Side chains at an antibody–dehydratase interface

The target is a putative pterin-4-alpha-carbinolamine dehydratase from a Rhodothermaceae bacterium: MNRDPLDQKTLNDALASLQNWEFRNDRLTRTFKFADFREAVAFIVRIGFCADHLDHHPILYNVYNQVSIELTTHSAGNRVSQMDVLLAQAIDKVFGK

The starting binder is an antibody Fv: VH: QVQLVQSGAEVKKPGSSVKVSCKASGGSISYSLVSWVRQAPGQGLEWMGWILPRVNMKNYAQKFQGRVIITADESSNTAYMELNSLKSEDTAVYYCAKQPGIEFAFFYIFNNFAFDIWGQGTMVTVSS VL: DIVLTQTPLSLPVSLGDQASISCRSSQSLLQSDGYTYLHWYLQKPGQSPKLLIYKISNRASGVPDRFSGSGSGTDFTLKISRVEAEDLGVYFCSQFGIDVGITFGAGTKLELK

Predicted starting complex, target first:
């Protein structure tokens, strides 16, 4: 599994496929809003299974019906790696449409 | 223990804007859910909105939507509230306050909606 | 919109009295998660508000056990078993609802007779 920091070209290519994610301060972030707290908790639980499957875990912020997710790789010096991109893609699938 | 220190009193004309600062010490503003609350003279308290700086999550009260901008600067450990198109009824003491949060492994949870730490308040007077 | 009505607006007491302050909501504050986000604050003259009670009945850190909160649905009460001089000031209730945000009652002034 590739946890090395992405170079700028690779990062820019990955960001093109992650249009709902913000790259800021060497992190990928996205905020998800739900109808209520129960739906937010259900989403967090589903992400937990994705994170365990990839052996790569996000930082989660929950404000009642909202969930913000922060993705970075500690072993990459707190920069974005391929694992962050894969987890972002998995999270997007969980959220769906 | 986190402490919140606000900028000084301001006198403004109708139609102008004000930007109040709220600097944290003893802890990081980045992981604090910071709210802005105002109190007109002799009146009660009115919530304006909040920000979670680390992930730039924001919510504004419906009454202030379109007039209030809440921001933060992690490097200066400071939150800001800007109120535009000021009217005389905007004369109030403006407080920043934080909610209690729970840090649980890699979770940050803010589900209390009570304000346990407050800044000292900033008087904003809007007069001709 | 949720309106919090506090009664009385002014409560004159002697030191050592028991005091009781009511907060009534225009609609039930029971959220779909089973919690009620009803809180109490004390604001002394020239000071910022200070959290006393959160979620109906939980005392904030450093708050003496002479303060207690109770209620459910639309009716909530703050009690002070023996008023001390440091308890004088204005008491506010507040609520959170997902669609309405945070609102406050108008306050109850606890003052000496």
């Amino acid at each position: 599994m590739n946890r090395d920091p992405l170079d700028q070209k690779t990062l820019n290519d990955a960001l093109a496929s992650l249009q709902n994610w913000e790259f800021r301060n060497d992190r990928l972030t996205r905020t998800f809003k739900f109808a209520d707290f129960r739906e937010a908790v259900a989403f967090i639980v589903r992400i937990g299974f994705c994170a365990d499957h990839l052996d790569h875990h996000p930082i989660l912020y929950n404000v009642y019906n909202q969930v913000s997710i922060e993705l970075t790789t500690h072993s990459a010096g707190n920069r974005v790696s391929q694992m962050d991109v894969l987890l972002a893609q998995a999270i997007d699938k969980v959220f769906g449409k | 223990q986190v402490q919140l220190v606000q900028s000084g009193a301001e006198v403004k004309k109708p139609g102008s804007s004000v930007k109040v600062s709220c600097k944290a010490s003893g802890g990081s503003i980045s992981y604090s859910l910071v709210s802005w609350v105002r109190q007109a003279p002799g009146q009660g308290l009115e919530w304006m909105g909040w920000i979670l700086p680390r992930v730039n999550m924001k919510n504004y009260a419906q009454k202030f939507q379109g007039r209030v901008i809440i921001t933060a600067d992690e490097s200066s450990n400071t939150a800001y509230m800007e109120l535009n198109s000021l009217k005389s009824e905007d004369t109030a003491v403006y407080y920043c306050a934080k909610q209690p949060g729970i840090e649980f492994a890699f979770f940050y949870i803010f589900n209390n909606f009570a304000f346990d730490i407050w800044g000292q308040g900033t008087m904003v007077t809007v007069s001709s | 919109d949720i309106v919090l009505t506090q009664t009385p607006l002014s409560l004159p007491v002697s030191l050592g009295d028991q005091a009781s302050i009511s907060c009534r909501s225009s609609q039930s504050l029971l959220q779909s998660d089973g919690y009620t986000y009803l809180h109490w604050y004390l604001q002394k003259p020239g000071q910022s508000p200070k959290l006393l009670i959160y979620k109906i009945s939980n005392r904030a850190s450093g708050v003496p056990d002479r303060f207690s909160g109770s209620g459910s649905g639309t009716d909530f009460t703050l009690k002070i078993s023996r008023v001390e001089a440091e308890d004088l000031g204005v008491y506010f209730c507040s609520q959170f609802g997902i669609d309405v945000g945070i609102t406050f009652g108008a306050g109850t002034k606890l003052e000496l007779k």

Numbering runs sequentially along each chain. Antibody residues carry VH or VL, and all others belong to the target. Every structure and binding outcome here is computed, with nothing measured.

The site centres on the target strand from Ile59 to Val63. CDR-H3 pairs with its backbone at Leu60 and Asn62, while VH side chains gather around Tyr61 and Val63. CDR-H2 also reaches the charged Arg27 and Glu70, and VL meets the loop residue Tyr64. Each candidate is made from the template, the best design so far.

VH Leu52 rests against Tyr61, and VL Phe96 against Tyr64. What is the expected binding outcome of tyrosine in place of VH Leu52 and proline in place of VL Phe96?

Result: Probably greatly diminished binding. No reliable bound arrangement emerges. Tyrosine may crowd Tyr61, and proline removes an aromatic partner of Tyr64, but their effects cannot be separated.

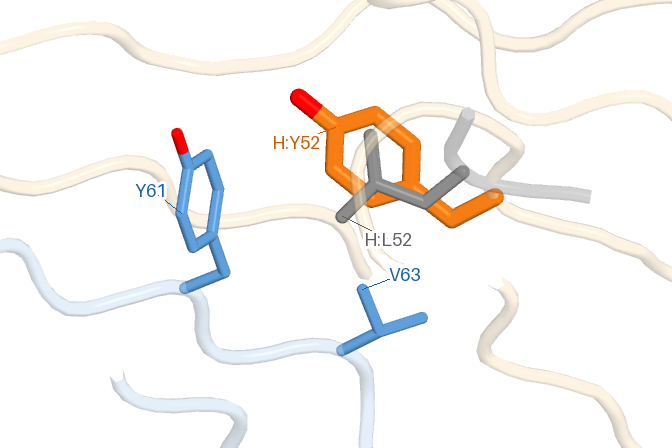
Tyrosine in place of VH Leu52 near target Tyr61 and Val63, with the old side chain gray, the new one orange and target residues blue. The close-ups each come from a single predicted structure, whose polar contacts are dashed; the text counts only contacts that most of the models share.

VH Leu33, VH Phe110 and VH Phe113 all touch Val63. VH Phe110 also bonds to the Asn62 backbone, and VH Phe113 reaches Tyr64. With arginine, asparagine and tryptophan in their respective places, does the candidate gain or lose affinity?

Result: It loses a great deal of predicted affinity, and its position on the target is uncertain. Charged or polar groups probably suit the nonpolar Val63 poorly, and tryptophan may be too bulky.

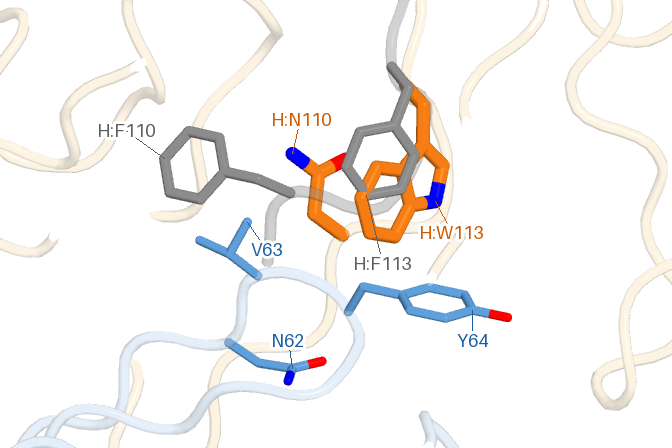
Asparagine in place of VH Phe110 and tryptophan in place of VH Phe113, laid onto the template's pose beside target Asn62, Val63 and Tyr64.

VH Ala105, in CDR-H3, makes no lasting contact with the target. What is the net effect on binding of glycine in its place?

Result: A predicted net gain, and this candidate becomes the template. Glycine makes no lasting contact either, so contacts do not explain the gain. Its backbone freedom may help the loop settle against the target strand.

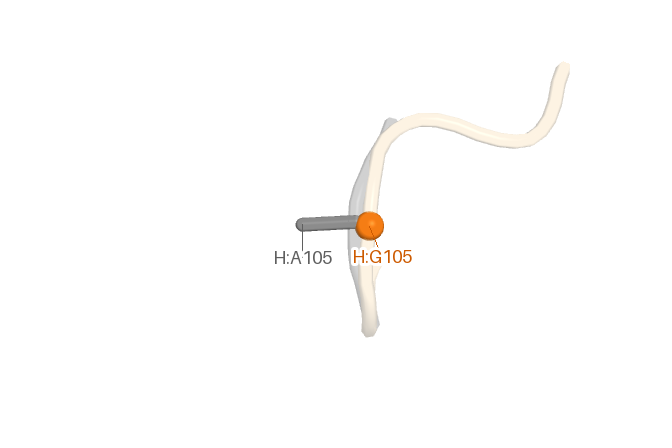
Glycine in place of VH Ala105, with no target residue near enough to draw.

VH Leu52 touches Tyr61, while VH Phe106 lies against Leu60 and bonds to its backbone. Would you expect serine in place of VH Leu52 and leucine in place of VH Phe106 to destabilise the complex?

Result: Yes, it is likely severely destabilised, and no dependable pose is found. Small, polar serine may leave Tyr61 poorly covered, although this candidate alone cannot assign blame.

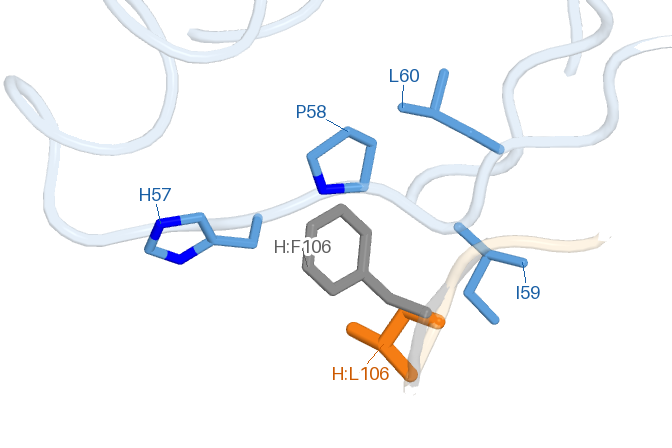
Leucine in place of VH Phe106, beside target His57, Pro58, Ile59 and Leu60.

If the binder carried only isoleucine in place of VH Phe106, that same neighbour of Leu60, would its binding get stronger?

Result: No, predicted binding stays about the same, and the template is kept. Isoleucine loses the packing against Leu60 but keeps the backbone hydrogen bond, suggesting that the main chain matters more here than the ring.

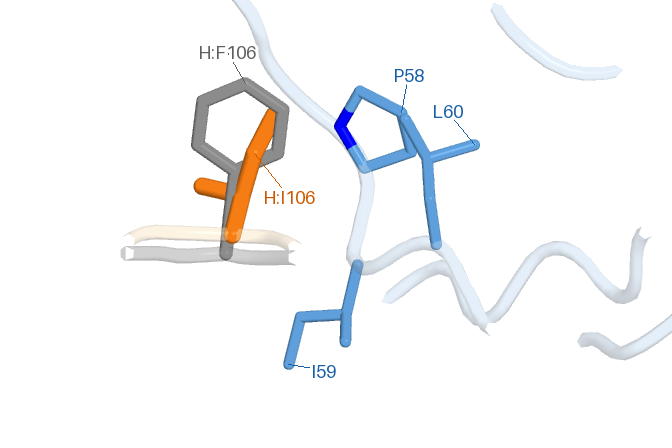
Isoleucine in place of VH Phe106, beside target Pro58, Ile59 and Leu60.

VH Phe107 touches Ile44, Leu60 and Asn62, while VH Phe110 covers Val63 and bonds to the Asn62 backbone. Briefly, what do leucine in place of VH Phe107 and isoleucine in place of VH Phe110 do to binding?

Result: They are predicted to impair it. VH Leu107 reaches only Leu60. VH Ile110 keeps the old contacts, but VH Phe113 leaves Val63, and VL Ile98 leaves Tyr64 and Asn65. One or both rings may help position the neighbouring loops.

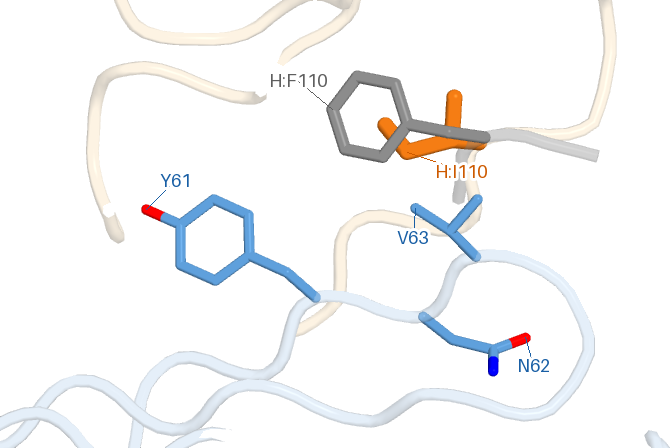
Isoleucine in place of VH Phe110, beside target Tyr61, Asn62 and Val63.

VH Leu33 touches Val63, and VH Asn56 touches Arg24. VH Tyr108 lies across Ile59 and Tyr61 and pairs with the backbone of Leu60 and Asn62. What is the expected outcome of tyrosine, aspartate and phenylalanine in their respective places?

Result: Probably much weaker binding, with no trustworthy pose to inspect. Crowding of Val63 by VH Tyr33 is plausible, but the added charge or lost hydroxyl could also contribute.

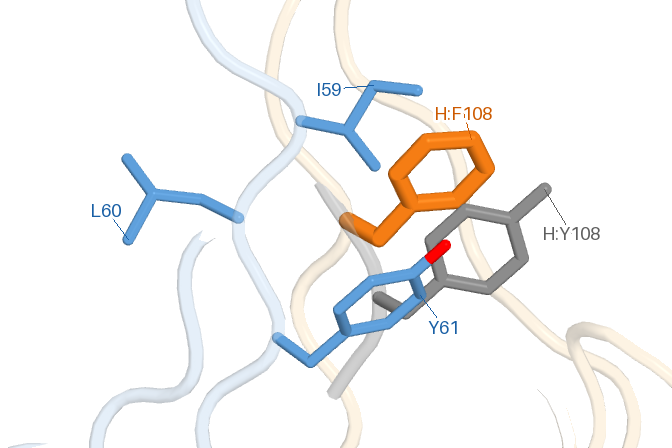
Phenylalanine in place of VH Tyr108, beside target Ile59, Leu60 and Tyr61.

VH Arg54, in CDR-H2, forms a salt bridge with Glu70 and backbone hydrogen bonds with Arg24 and Arg27. It also leans on Tyr61 and, despite their like charges, Arg27. Does lysine in its place gain or lose affinity?

Result: It loses predicted affinity. Lysine keeps Glu70 and Tyr61 and stays near the charge of Arg27, but gives up the hydrogen bonds and the packing against Arg27. The salt bridge from VH Glu74 to Arg27 also goes, although VH Trp50 gains Gln66. Positive charge alone seems insufficient.

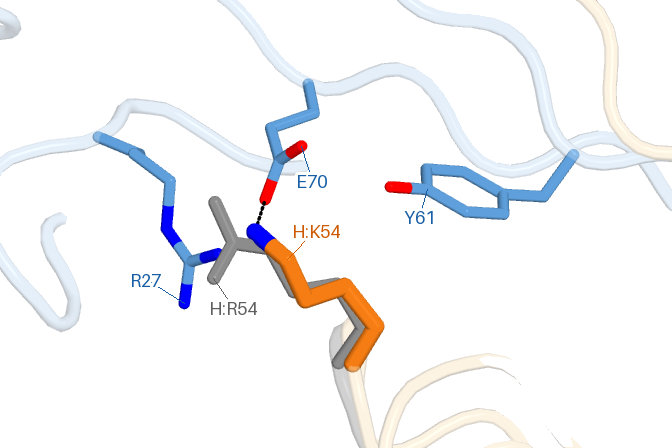
Lysine in place of VH Arg54, beside target Arg27, Tyr61 and Glu70.

VH Phe110 sits against Val63 and pairs with Asn62. What is the net effect on binding of methionine in its place?

Result: A predicted net loss. Methionine keeps both interactions, and VH Glu74 gains a salt bridge to Arg24, so the contacts offer no explanation. A rigid ring may fill this space better than a flexible chain.

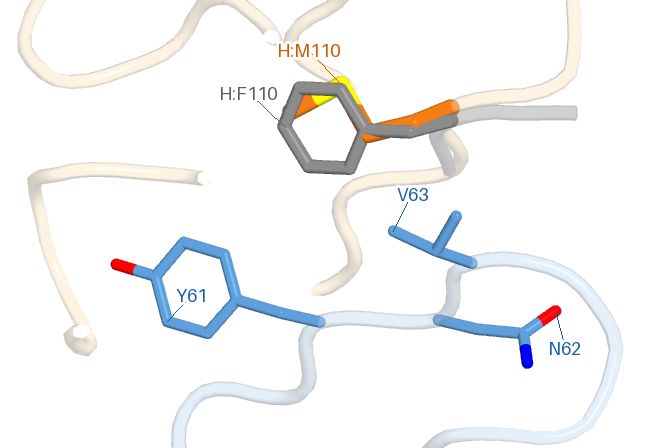
Methionine in place of VH Phe110, beside target Tyr61, Asn62 and Val63.

VH Phe106 contacts Leu60. In CDR-L3, VL Phe96 touches Tyr64, and VL Ile98 touches Tyr64 and Asn65. Would you expect leucine, tryptophan and valine in their respective places to destabilise the complex?

Result: No, it is likely stabilised, and all three substitutions enter the template. VH Leu106 keeps the Leu60 backbone bond and now touches Ile59, both VL positions keep their partners, and VH Glu74 gains a hydrogen bond to Asn25. Tryptophan may cover Tyr64 better, though no substitution can be credited alone. Leucine's presence here suggests that VH Ser52 drove the earlier loss.

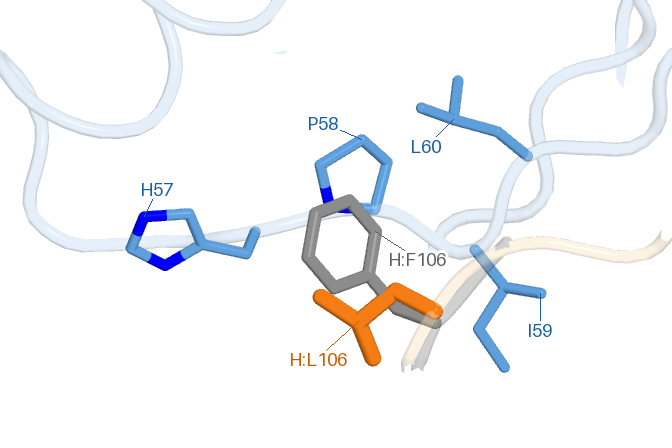
Leucine in place of VH Phe106, beside target His57, Pro58, Ile59 and Leu60.

VH Leu106 touches Ile59 and bonds to Leu60. If the binder carried glycine in its place, would binding get stronger?

Result: No, computed binding stays about the same, so leucine remains. The Ile59 contact disappears while the backbone bond survives, again suggesting that this side chain is dispensable.

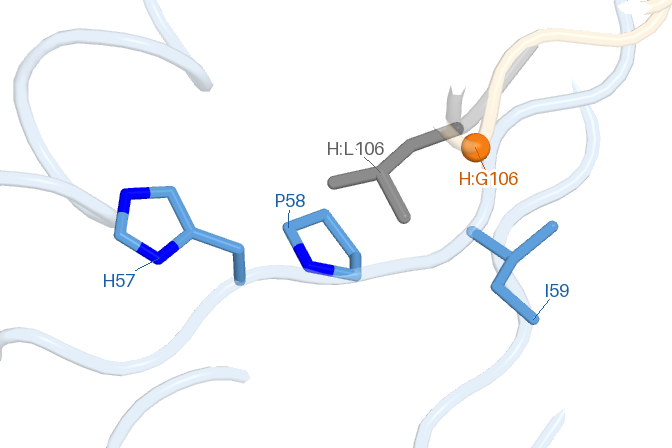
Glycine in place of VH Leu106, beside target His57, Pro58 and Ile59.

VL Val98 nestles against Tyr64 and Asn65. Briefly, what does leucine in its place do to binding?

Result: It is predicted to impair it. Leucine keeps only Tyr64. VH Met57 gains Tyr61, but VH Asn59 loses its hydrogen bond to Gln66, and VL Asp33 leaves Tyr64. A side chain branched next to the backbone, like valine or isoleucine, may fit this target loop better.

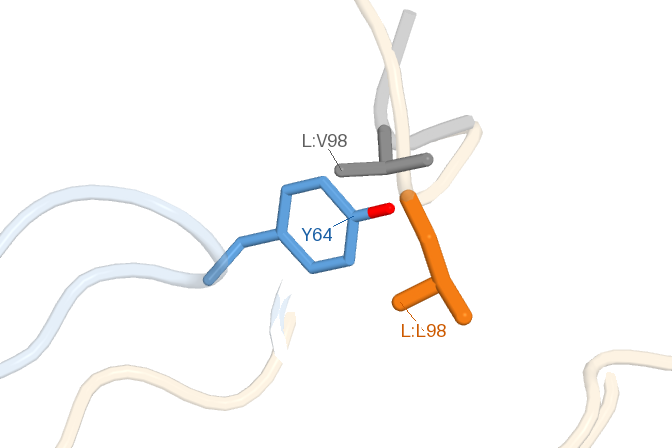
Leucine in place of VL Val98 beside target Tyr64, with the old binder laid onto the new pose.

VH Leu33 touches Val63. In CDR-L1, VL Ser32 hydrogen-bonds to Tyr64, which VL Tyr37 only grazes. What is the expected outcome of asparagine in place of both VH Leu33 and VL Tyr37, with threonine in place of VL Ser32?

Result: Probably sharply diminished binding. VH Asn33 scarcely reaches Val63, VL Thr32 has no lasting contact, and VL Asn37 remains marginal, although VL Asp33 gains a hydrogen bond to Tyr64. Lost nonpolar cover on Val63 and the missing serine bond may both contribute.

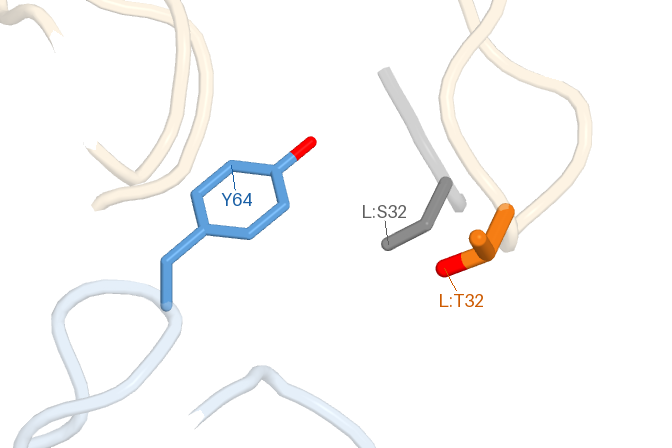
Threonine in place of VL Ser32, beside target Tyr64.

VH Arg54 engages Arg27, Tyr61 and Glu70, VL Asp33 touches Tyr64, and VL Val98 touches Tyr64 and Asn65. With lysine, serine and leucine in their respective places, does the candidate gain or lose affinity?

Result: It loses predicted affinity. Lysine keeps the salt bridge, but its backbone bond goes to Arg24 instead of Arg27. VL Ser33 has no steady partner, and VL Leu98 misses Asn65. The lysine and leucine substitutions are each unfavorable alone, so serine's share is unknown.

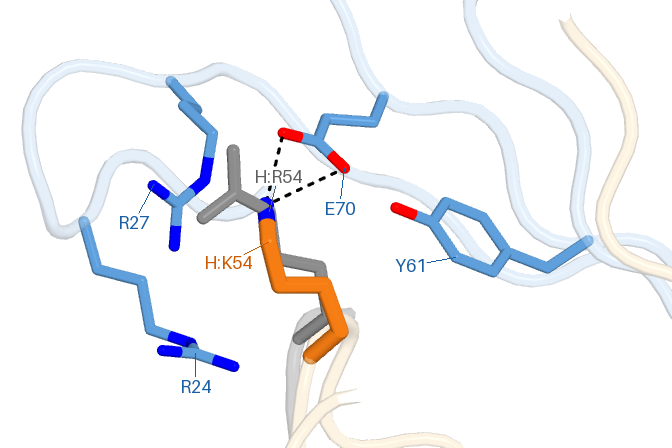
Lysine in place of VH Arg54, beside target Arg24, Arg27, Tyr61 and Glu70.

Starting from those same contacts, what is the net effect on binding of glutamine in place of VH Arg54 and isoleucine in place of VL Val98?

Result: A predicted net loss. Glutamine trades the Glu70 salt bridge for a hydrogen bond and loses Arg27, as does VH Glu74. Isoleucine keeps Tyr64 and Asn65 and adds Asp36, so removing arginine seems the likelier cause.

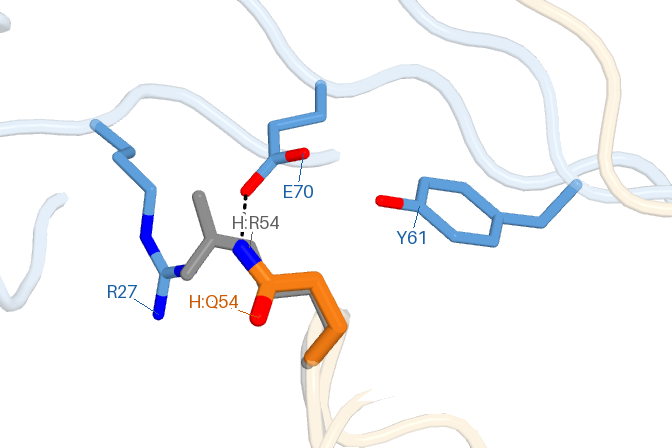
Glutamine in place of VH Arg54, beside target Arg27, Tyr61 and Glu70.

VH Tyr31 touches Tyr61, VH Leu106 touches Ile59, and VH Tyr108 touches both. Would you expect isoleucine in place of VH Tyr31, with glycine in place of the other two, to destabilise the complex?

Result: Yes, it is likely greatly destabilised. Both glycines keep their backbone bonds but lose their packing, and VH Ile31 only brushes Tyr61, which VH Phe110 now contacts. Since VH Gly106 alone is neutral, losing one or both tyrosines probably does the damage.

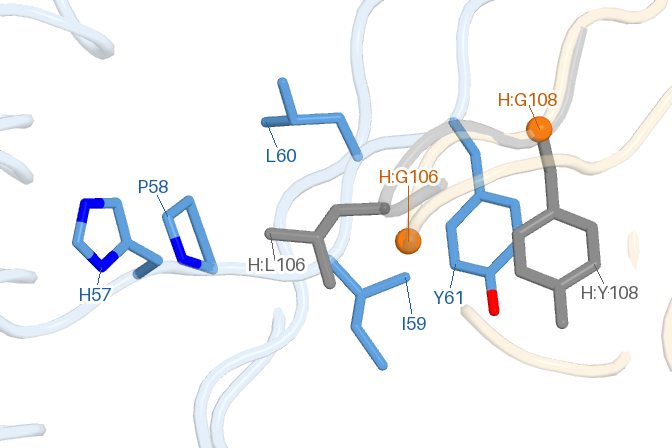
Glycine in place of VH Tyr108 and VH Leu106, beside target His57 through Tyr61.

VH Leu106 touches Ile59 and bonds to Leu60, while VH Phe107 lies against Ile44 and Leu60. If the binder carried glycine and isoleucine in their respective places, would binding get stronger?

Result: Yes, it is predicted to strengthen, and this candidate becomes the template. Glycine keeps the backbone bond, isoleucine touches only Leu60, and VH Trp50 leaves Val63, so contacts do not account for the gain. Because glycine alone is neutral, isoleucine appears to matter, perhaps by favoring an extended strand beside a flexible neighbour.

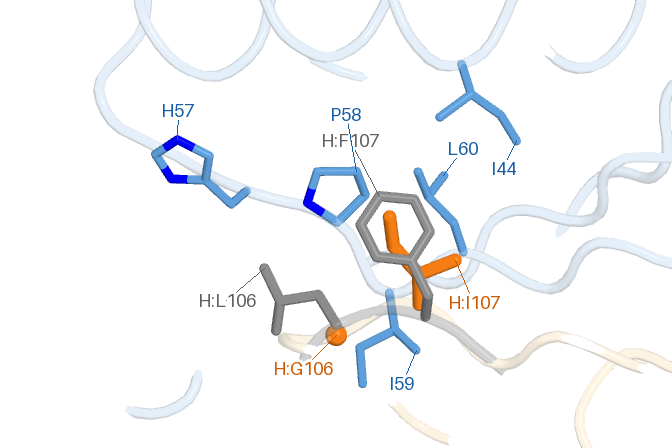
Glycine in place of VH Leu106 and isoleucine in place of VH Phe107, beside target Ile44 and His57 through Leu60.

The best design carries VH Gly105, VH Gly106, VH Ile107, VL Trp96 and VL Val98. It is predicted to bind far better than the starting antibody, with a confidently modelled interface.

Its sequence is: VH: QVQLVQSGAEVKKPGSSVKVSCKASGGSISYSLVSWVRQAPGQGLEWMGWILPRVNMKNYAQKFQGRVIITADESSNTAYMELNSLKSEDTAVYYCAKQPGIEFGGIYIFNNFAFDIWGQGTMVTVSS VL: DIVLTQTPLSLPVSLGDQASISCRSSQSLLQSDGYTYLHWYLQKPGQSPKLLIYKISNRASGVPDRFSGSGSGTDFTLKISRVEAEDLGVYFCSQWGVDVGITFGAGTKLELK

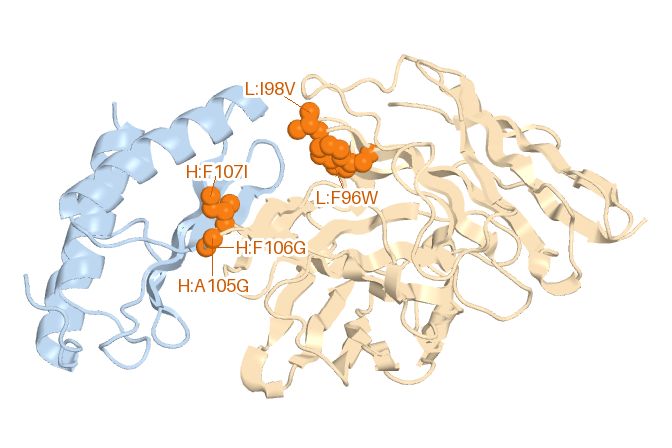
The whole final complex, with the target pale blue, the binder pale orange and side chains that differ from the start as orange spheres.

The predictions favor a CDR-H3 that pairs with the backbone of Leu60 and Asn62 through VH positions 106, 108 and 110. Glycine suits VH 105, VH 106 needs no side chain, and isoleucine suits VH 107 when it follows glycine. Around Ile59, Tyr61 and Val63, they favor aromatic and nonpolar cover from VH Tyr31, VH Leu33, VH Leu52, VH Tyr108, VH Phe110 and VH Phe113, though only VH Phe110 is tested alone.

At the edges, they favor arginine at VH 54 against Glu70 and Arg27, and VL Ser32, VL Trp96 and VL Val98 around Tyr64. They argue against lysine at VH 54, methionine at VH 110 and leucine at VL 98. The largest predicted losses come with combined substitutions that replace VH Leu33 or VH Leu52, or strip the tyrosines flanking Tyr61.